Q: How does a nanobody grip a surface that is greasy in one place and charged in the next? This site on a protein adenylyltransferase has helical leucines and valines beside a strand and loops bearing aspartates, so a binder has to cover hydrocarbon without stranding a charge away from water.

The target sequence is: MSLYADVLEKRDDILRIAAGHGARTVRLFGSVVRGEETPESDIDLLVEFEPGRNLLDHVALVQDLENLLGRTVDVVTEGGLHWYIRDRIHREAVPL

The starting nanobody is: EVQLLESGGGEVQPGGSLRLSCAASGFDFDVPLLSWYRQAPGKQREWVSVIFSDGRTFYAESVKGRFTISRDNAKNTLYLQMSSLRAEDTAVYYCAKIYRSPVDGFTSLRFYWGQGTLVTVKP

Predicted complex (target, then binder):
């Protein structure tokens, strides 16, 4: 089963966990959406947190998703994107 | 190289107390977020407590009022004072360093884990 297929299989769980930590949009990006992933590839997610959420919510989301998916998960916000890649990430990112 | 080494685990009676220590070395960047997690046999690792660089502390509901997290920056040591221990507190306890790591145009959160120390609360 490809990494993309594994993510889609767990889509409802990912979205439920994200909502529980105040992440209201979740998009997949990176090597998985480009078809370039390896067995060691991370899962890269672009998320938007509700106002008032803090670093503790971000950390908890990463931990819960890593427990669910069994691998490293990069949870990135708009503020965490360097300006020079922002357009590329937005073009490739796919809503879950 | 970052190293985290937990100690202070052991067997204890219900209602007893233990203090766990986590010796840390090799810090290269911003003051990390330091945390305790635990994993009981057959269960997922769960969060126990965290201490922020500004001294704020937070606890999982199951341990509030019984556990106290603290740090000694001079000794680079994280502590977890556990009291009123119960059978359900039996687990391997891990300290974790949570830090920001740059990755190709964005910053990601990473965890560095210790090896763990076993706490057994007798039935």
């Amino acid at each position: 089963m490809s990494l993309y297929a594994d993510v889609l299989e767990k889509r409802d769980d990912i979205l439920r966990i994200a909502a529980g930590h105040g992440a209201r949009t979740v998009r997949l990006f990176g090597s998985v959406v480009r078809g370039e992933e390896t067995p060691e590839s991370d899962i890269d997610l672009l998320v938007e947190f509700e106002p008032g959420r803090n670093l503790l919510d971000h950390v908890a989301l990463v931990q819960d998703l890593e427990n669910l998916l069994g691998r490293t998960v990069d949870v990135v916000t708009e503020g965490g994107l360097h300006w020079y890649i922002r357009d590329r990430i937005h073009r490739e990112a796919v809503p879950l | 190289e970052v190293q985290l080494l937990e100690s202070g685990g052991g067997e204890v009676q219900p209602g007893g107390s233990l203090r766990l220590s986590c010796a840390a070395s090799g810090f290269d960047f911003d003051v990390p977020l330091l945390s305790w997690y635990r994993q009981a046999p057959g269960k997922q690792r769960e969060w126990v407590s965290v201490i922020f660089s500004d001294g704020r502390t937070f606890y999982a509901e199951s341990v509030k009022g019984r556990f106290t997290i603290s740090r000694d920056n001079a000794k680079n040591t994280l502590y977890l004072q556990m009291s009123s221990l119960r059978a359900e507190d039996t687990a391997v306890y891990y300290c974790a360093k949570i830090y920001r790591s740059p990755v190709d145009g964005f910053t990601s959160l990473r965890f560095y884990w210790g090896q763990g120390t076993l706490v057994t609360v007798k039935p």

A: All the structures and binding effects discussed here are computed predictions, and none is a measurement. Residues are numbered sequentially along each chain, without an antibody numbering scheme. Mutations are always in the binder, and each variant is compared with the parent sequence, meaning the best design so far.

Q: Leu33, in CDR1, rests against target Leu55. If I introduce Leu33Ala, does predicted binding go down?

A: Yes, it drops, and no reliable bound arrangement emerges. Alanine is probably too short to cover that leucine.

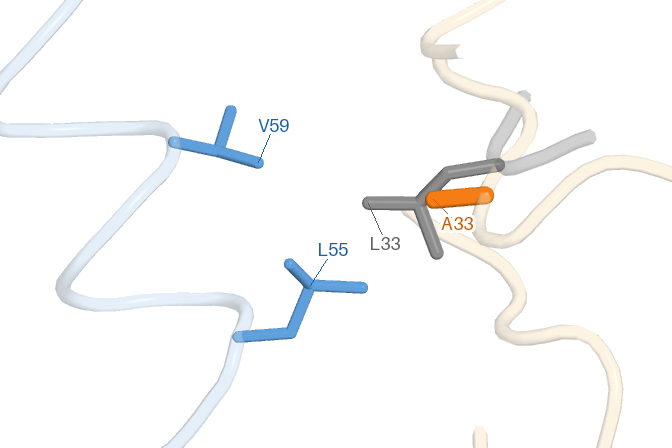
Leu33Ala beside target Leu55 and Val59, with the old side chain gray, the new one orange and target residues blue. These views use one predicted model apiece and draw its polar contacts as dashes; the discussion ignores those that don't recur across predictions.

Q: Ser53 in CDR2 has no steady contact. In CDR3, Arg100 grazes target Leu55, and Leu109 lies against target Leu55, His58, Val59 and Val62. Would Ser53Arg + Arg100Ser + Leu109Val hold the target more firmly?

A: No, less firmly, by prediction, and its placement is uncertain. Shortening the well-packed Leu109 is a plausible cause, though these mutations are not tested separately.

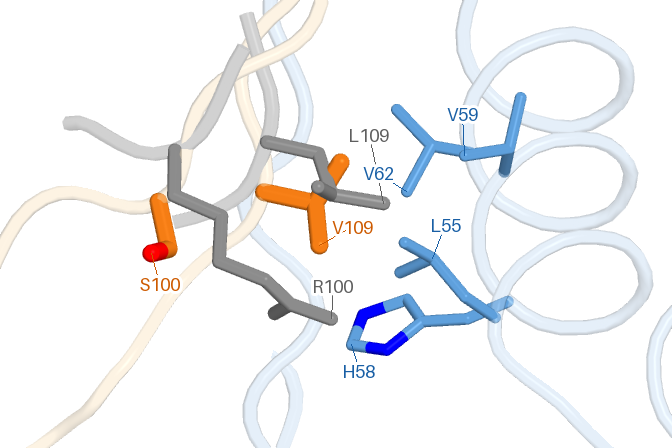
Leu109Val and Arg100Ser near target Leu55, His58, Val59 and Val62.

Q: Phe111 in CDR3 covers target Val59, Val62 and Gln63. How does Phe111Pro compare with the parent sequence?

A: Its predicted affinity falls far short, with no trustworthy pose. Proline removes the aromatic surface and restricts the backbone, and either could matter.

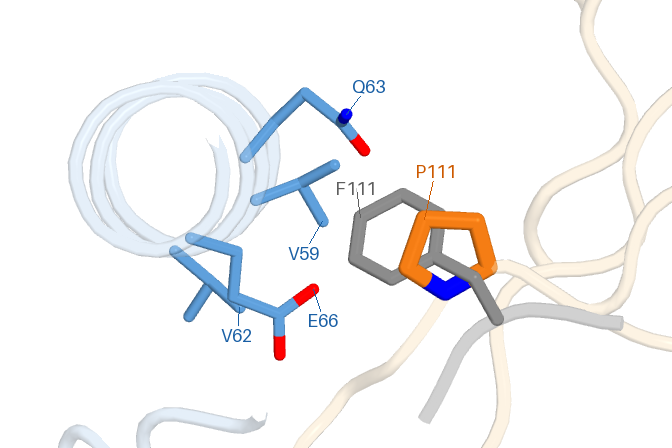
Phe111Pro laid onto the parent's pose, with target Val59, Val62, Gln63 and Glu66.

Q: Arg100 only brushes target Leu55. Is Arg100Trp neutral for binding?

A: No, it is predicted to be beneficial, and it joins the parent sequence. Trp100 packs against target Leu55 and His58. Its broad ring likely suits this helical patch better than a flexible, charged side chain does.

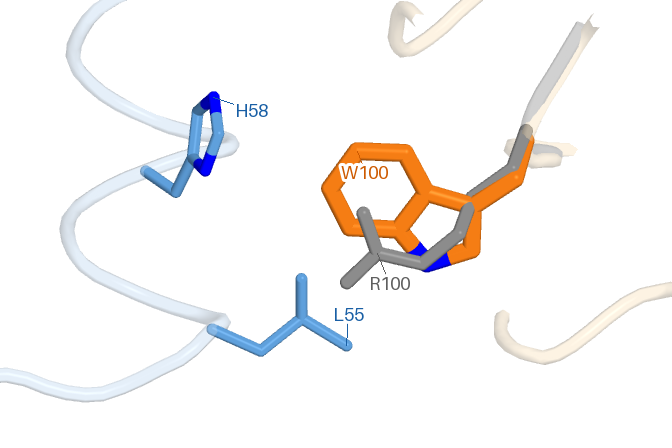
Arg100Trp beside target Leu55 and His58.

Q: Pro102 in CDR3 makes no lasting contact with the target. Would Pro102Thr disrupt binding?

A: No, it enhances modelled binding and is carried forward. Thr102 has no steady contact either, and binder Phe106 loses its packing with target Leu81. The contacts don't explain the gain, though releasing proline's constraint may help the loop settle.

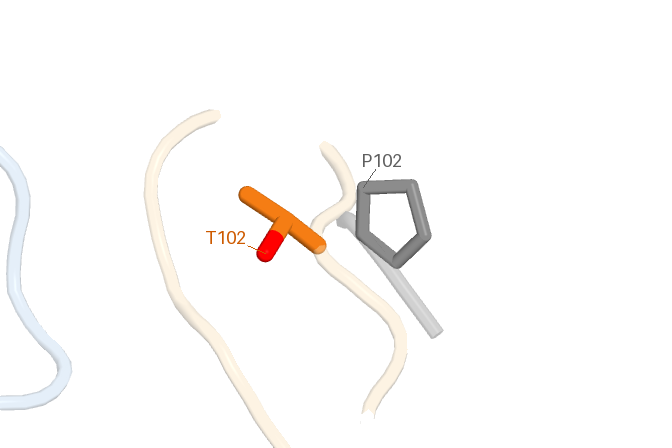
Pro102Thr, with no target residue near enough to draw.

Q: Ser53 still lacks a steady partner. In CDR3, Asp104 skims target Ile85, while Phe106 meets target Phe29, Asp74, Val76 and Ile85. Can Ser53Arg + Asp104Gly + Phe106Val out-bind the parent sequence?

A: Yes, it is predicted to, and all three mutations are kept. Arg53 finds no regular partner, Gly104 still skims Ile85, and Val106 retains target Phe29 and Val76. Withdrawing a bulky ring from target Asp74 or loosening the loop might help, but no single mutation can take the credit.

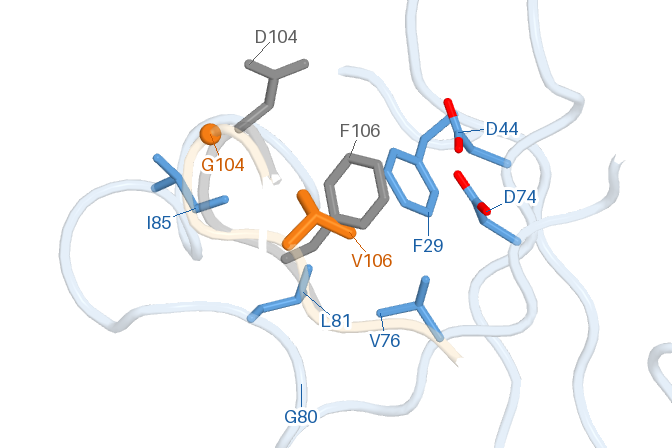
Phe106Val and Asp104Gly, with target residues including Phe29, Asp74, Val76 and Ile85.

Q: Phe111 still spans target Val59, Val62 and Gln63. If I introduce Phe111Met, does binding go down?

A: Yes, computed binding drops. Met111 only grazes Gln63 and leaves both valines. Being hydrophobic seems insufficient here without the ring's breadth.

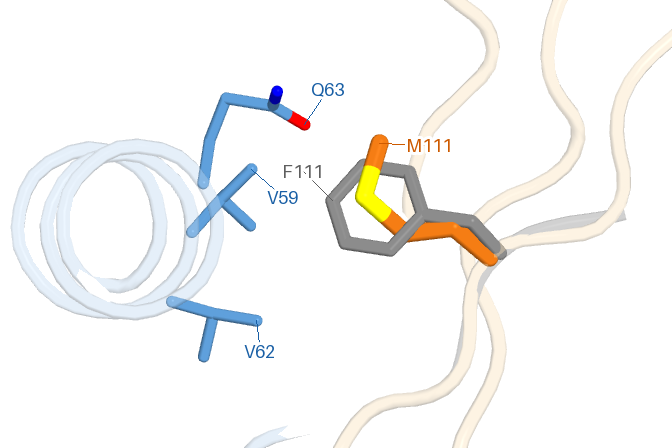
Phe111Met beside target Val59, Val62 and Gln63.

Q: Gly104 hardly reaches target Ile85. With Gly104Phe, would the binder hold on more firmly?

A: No, about as firmly as before in the prediction, so the parent sequence stays. Phe104 also hardly reaches Ile85, although binder Val50 gains packing with target Leu56. The added ring apparently finds little to cover.

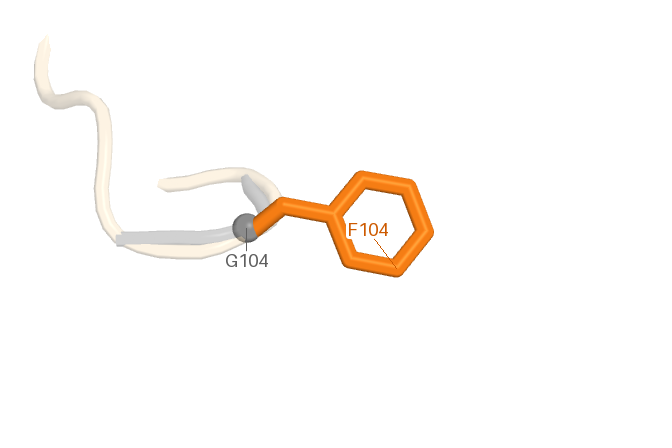
Gly104Phe, with no target residue close enough to show.

Q: Binder Phe58, in CDR2, leans on target Leu56. Ser108 in CDR3 hydrogen-bonds to target Asp74, and Leu109 contacts target Leu55, His58 and Val59. How does Phe58Ser + Ser108Val + Leu109Met compare with the parent sequence?

A: It falls short in predicted affinity. Ser58 scarcely meets Leu56, Val108 touches Asp74 without the hydrogen bond, and Met109 loses Leu55. Binder Val106 also trades target Phe29 for Leu81. Any of these losses could contribute.

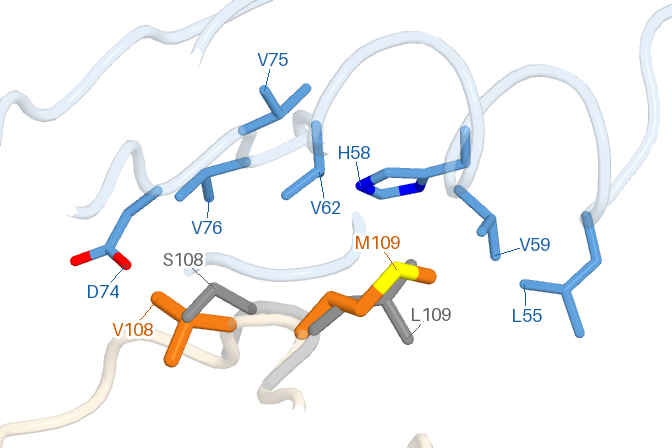
Leu109Met and Ser108Val, with target residues including Leu55, His58, Val59 and Asp74.

Q: Gly105 in CDR3 forms a backbone-to-backbone hydrogen bond with target His82. Is Gly105Lys a neutral change?

A: Yes, neutral for predicted binding, and it is not kept. Lys105 preserves the bond and adds packing with target His82, Tyr84 and Ile85, while binder Val50 picks up target Leu56. The cost of ordering a long, flexible side chain may cancel the benefit.

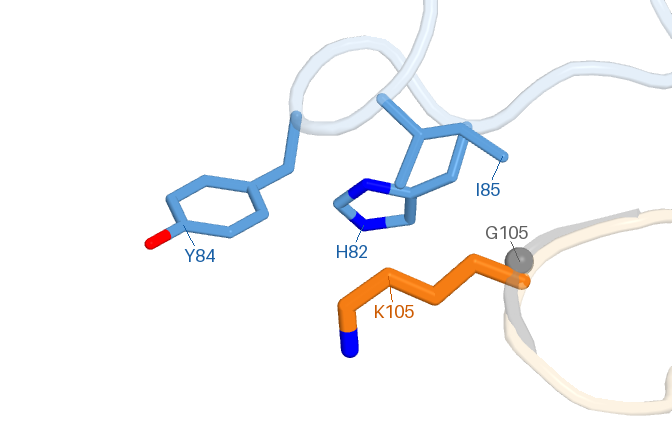
Gly105Lys beside target His82, Tyr84 and Ile85.

Q: Arg110 in CDR3 forms salt bridges with target Asp42 and Asp74 and lies against Thr72. Would Arg110Asp disrupt binding?

A: Yes, predicted binding is severely disrupted, and no dependable pose remains. The mutation removes the aspartates' positive partner and probably adds repulsion.

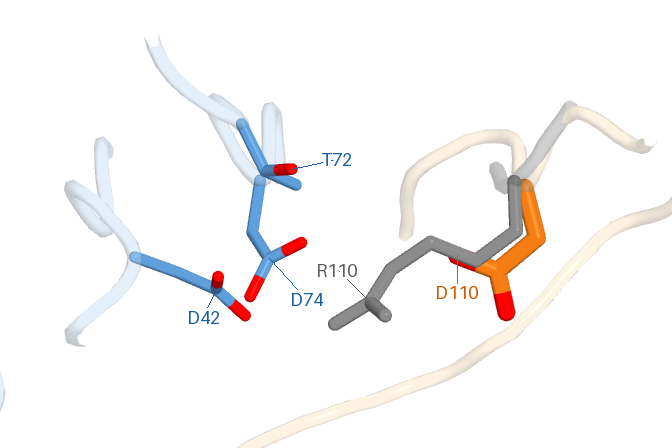
Arg110Asp laid onto the parent's pose, with target Asp42, Thr72 and Asp74.

Q: Leu33 now touches both Leu55 and Val59 of the target. Can Leu33Phe out-bind the parent sequence?

A: No, it is predicted to fall short. Phe33 keeps both contacts, but binder Leu109 loses target Leu55, suggesting that the ring crowds its neighbor.

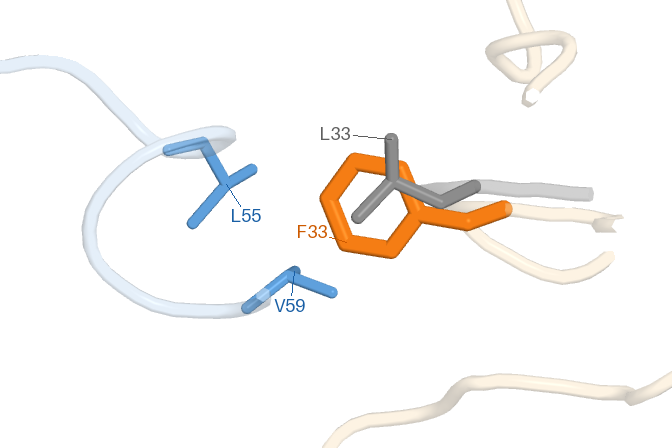
Leu33Phe beside target Leu55 and Val59.

Q: And if I introduce Leu33Tyr, replacing that same leucine against target Leu55 and Val59, does binding go down?

A: Yes, modelled binding drops. Tyr33 touches the same pair, so the contacts alone don't explain it. With alanine and phenylalanine also worse, leucine's size and shape seem to fit this space.

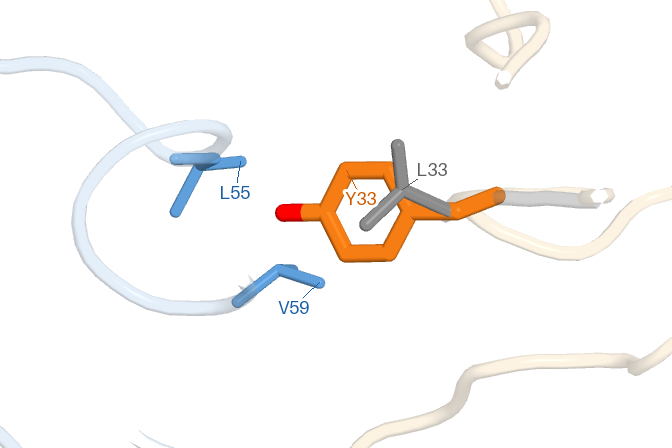
Leu33Tyr beside target Leu55 and Val59.

Q: Leu33 covers target Leu55 and Val59, and Trp100 covers target Leu55 and His58. Thr107 in CDR3 shares a backbone hydrogen bond with target Gly80. Would Leu33His + Trp100Asn + Thr107Arg hold on more firmly?

A: No, far less firmly, by prediction, and it cannot be placed with confidence. Putting polar groups over Leu55 is a likely problem, but the effect of Arg107 cannot be separated out.

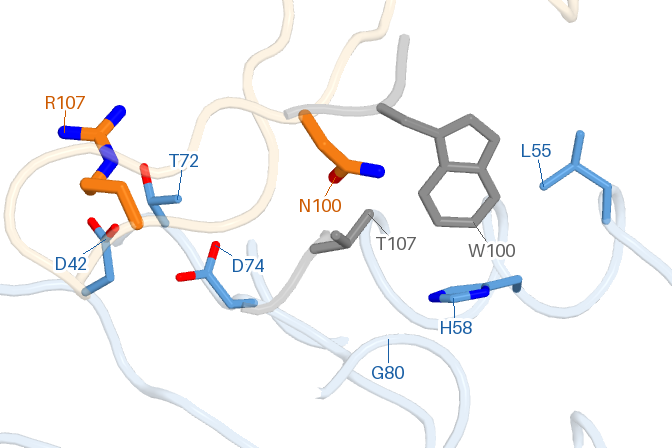
Trp100Asn and Thr107Arg laid onto the parent's pose, with target residues including Leu55, His58 and Gly80.

Q: Val106 sits against target Phe29 and Val76. How does Val106Leu compare with the parent sequence?

A: It matches closely in expected affinity, so valine stays. Leu106 keeps Phe29 and exchanges Val76 for target Ile85, apparently an even trade of hydrophobic contacts.

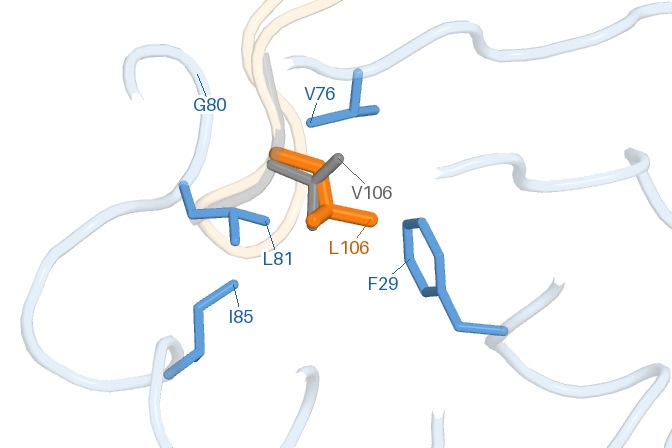
Val106Leu, with target residues including Phe29, Val76 and Ile85.

Q: Starting again from valine against target Phe29 and Val76, is Val106His neutral?

A: No, it is detrimental in the prediction. His106 keeps both partners and also reaches target Asp74, as phenylalanine does at this position. A ring may crowd that aspartate, and histidine's polarity may suit the hydrophobic partners poorly.

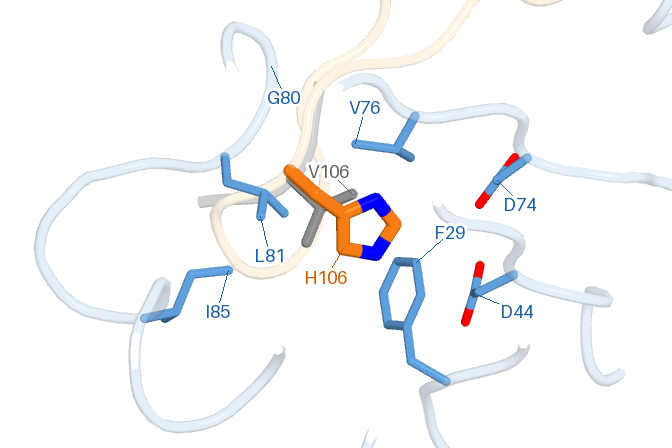
Val106His, with target residues including Phe29, Asp74 and Val76.

Q: In CDR2, Val50 brushes target Leu56 and Phe58 packs against it, while Thr107 bonds to the backbone of target Gly80. Would Val50Asp + Phe58Val + Thr107Met disrupt binding?

A: Yes, computed binding suffers greatly, with no convincing bound arrangement. Placing a charge near Leu56 while shrinking its aromatic cover could be responsible, though none of these mutations is tested alone.

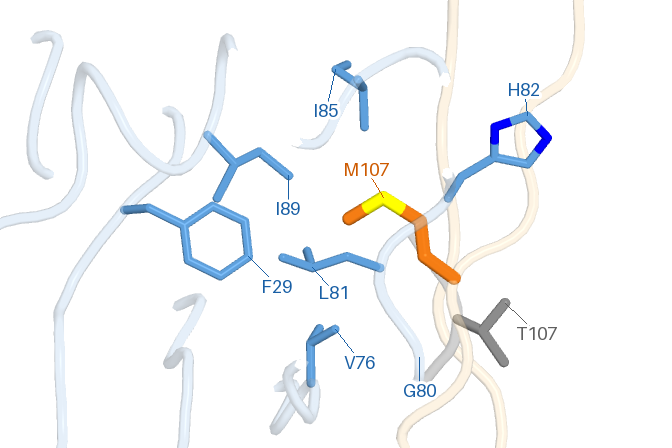
Thr107Met, with target residues including Gly80, Leu81 and His82.

Q: Gly105 has its backbone bond to target His82. Can Gly105Thr out-bind the parent sequence?

A: No, it is predicted to fall far short. Thr105 keeps the bond and adds packing with target His82 and Ile85, so the contacts don't account for the loss. Since lysine is tolerated, threonine's branching next to the backbone may strain the loop.

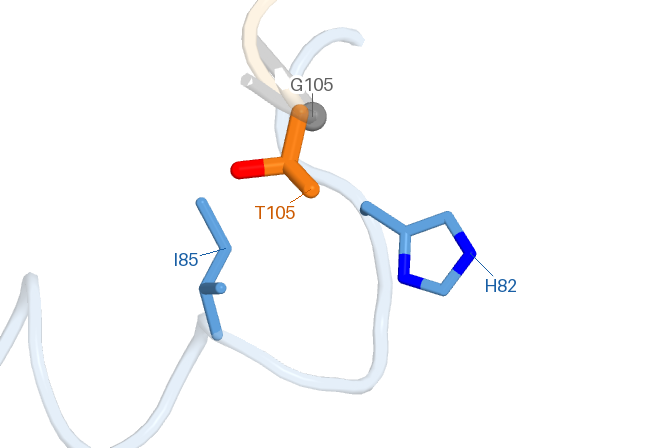
Gly105Thr beside target His82 and Ile85.

Q: Arg110 pairs with target Asp42 and Asp74 and touches Thr72. If I introduce Arg110Trp, does binding go down?

A: Yes, predicted binding drops steeply, and the pose becomes uncertain. Tryptophan cannot form those salt bridges. Together with the aspartate variant, this suggests that the positive charge matters.

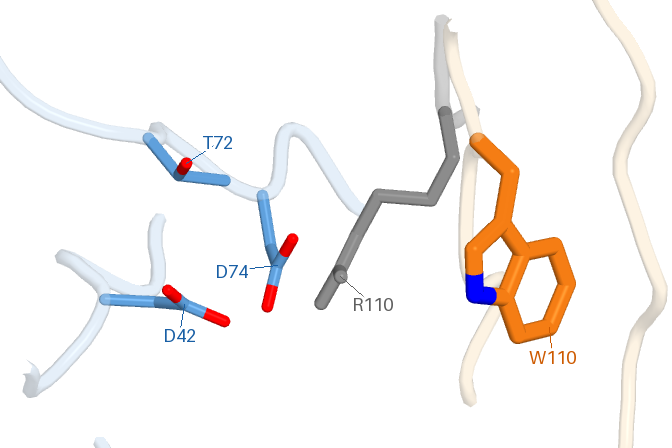
Arg110Trp laid onto the parent's pose, with target Asp42, Thr72 and Asp74.

Q: Which design comes out best overall?

A: The one carrying Ser53Arg + Arg100Trp + Pro102Thr + Asp104Gly + Phe106Val. Its predicted binding is far better than the starting nanobody's, with moderate confidence in the modelled interface.

Its sequence is: EVQLLESGGGEVQPGGSLRLSCAASGFDFDVPLLSWYRQAPGKQREWVSVIFRDGRTFYAESVKGRFTISRDNAKNTLYLQMSSLRAEDTAVYYCAKIYWSTVGGVTSLRFYWGQGTLVTVKP

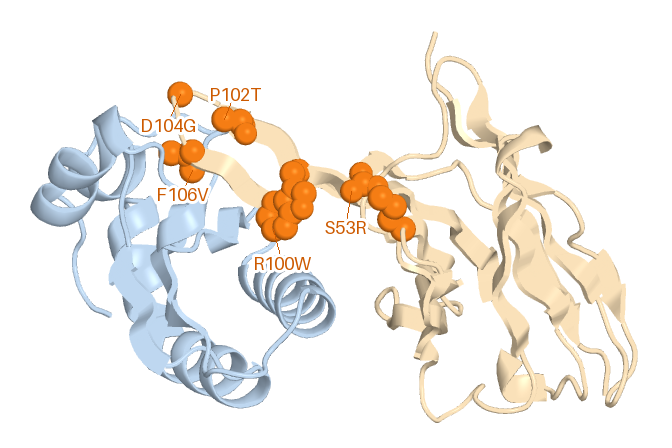
The final complex, with the target pale blue, the binder pale orange and side chains that differ from the start as orange spheres.

Q: So what does this target want from a binder?

A: The predictions favor closely fitted hydrophobic cover over target Leu55, His58, Val59 and Val62, supplied by leucine at binder position 33, tryptophan at 100 and phenylalanine at 111. Binder Leu109 shares that patch and binder Phe58 covers target Leu56, though both are varied only in combinations. Framework Tyr37 and Trp113 rest against target Gln63 and are untested.

At target Asp42 and Asp74, the predictions favor arginine at binder position 110, with Ser108 adding a hydrogen bond. Position 106 suits an aliphatic side chain, valine or leucine. Binder Gly105 and Thr107 fasten CDR3 to the target's backbone, and threonine is preferred to proline at 102 despite having no steady contact.

The predictions argue against losing the charge at 110 or the ring at 111, and against alanine or aromatics at 33, histidine at 106 and threonine at 105. Extra contacts alone, as position 105 shows, do not ensure better predicted binding.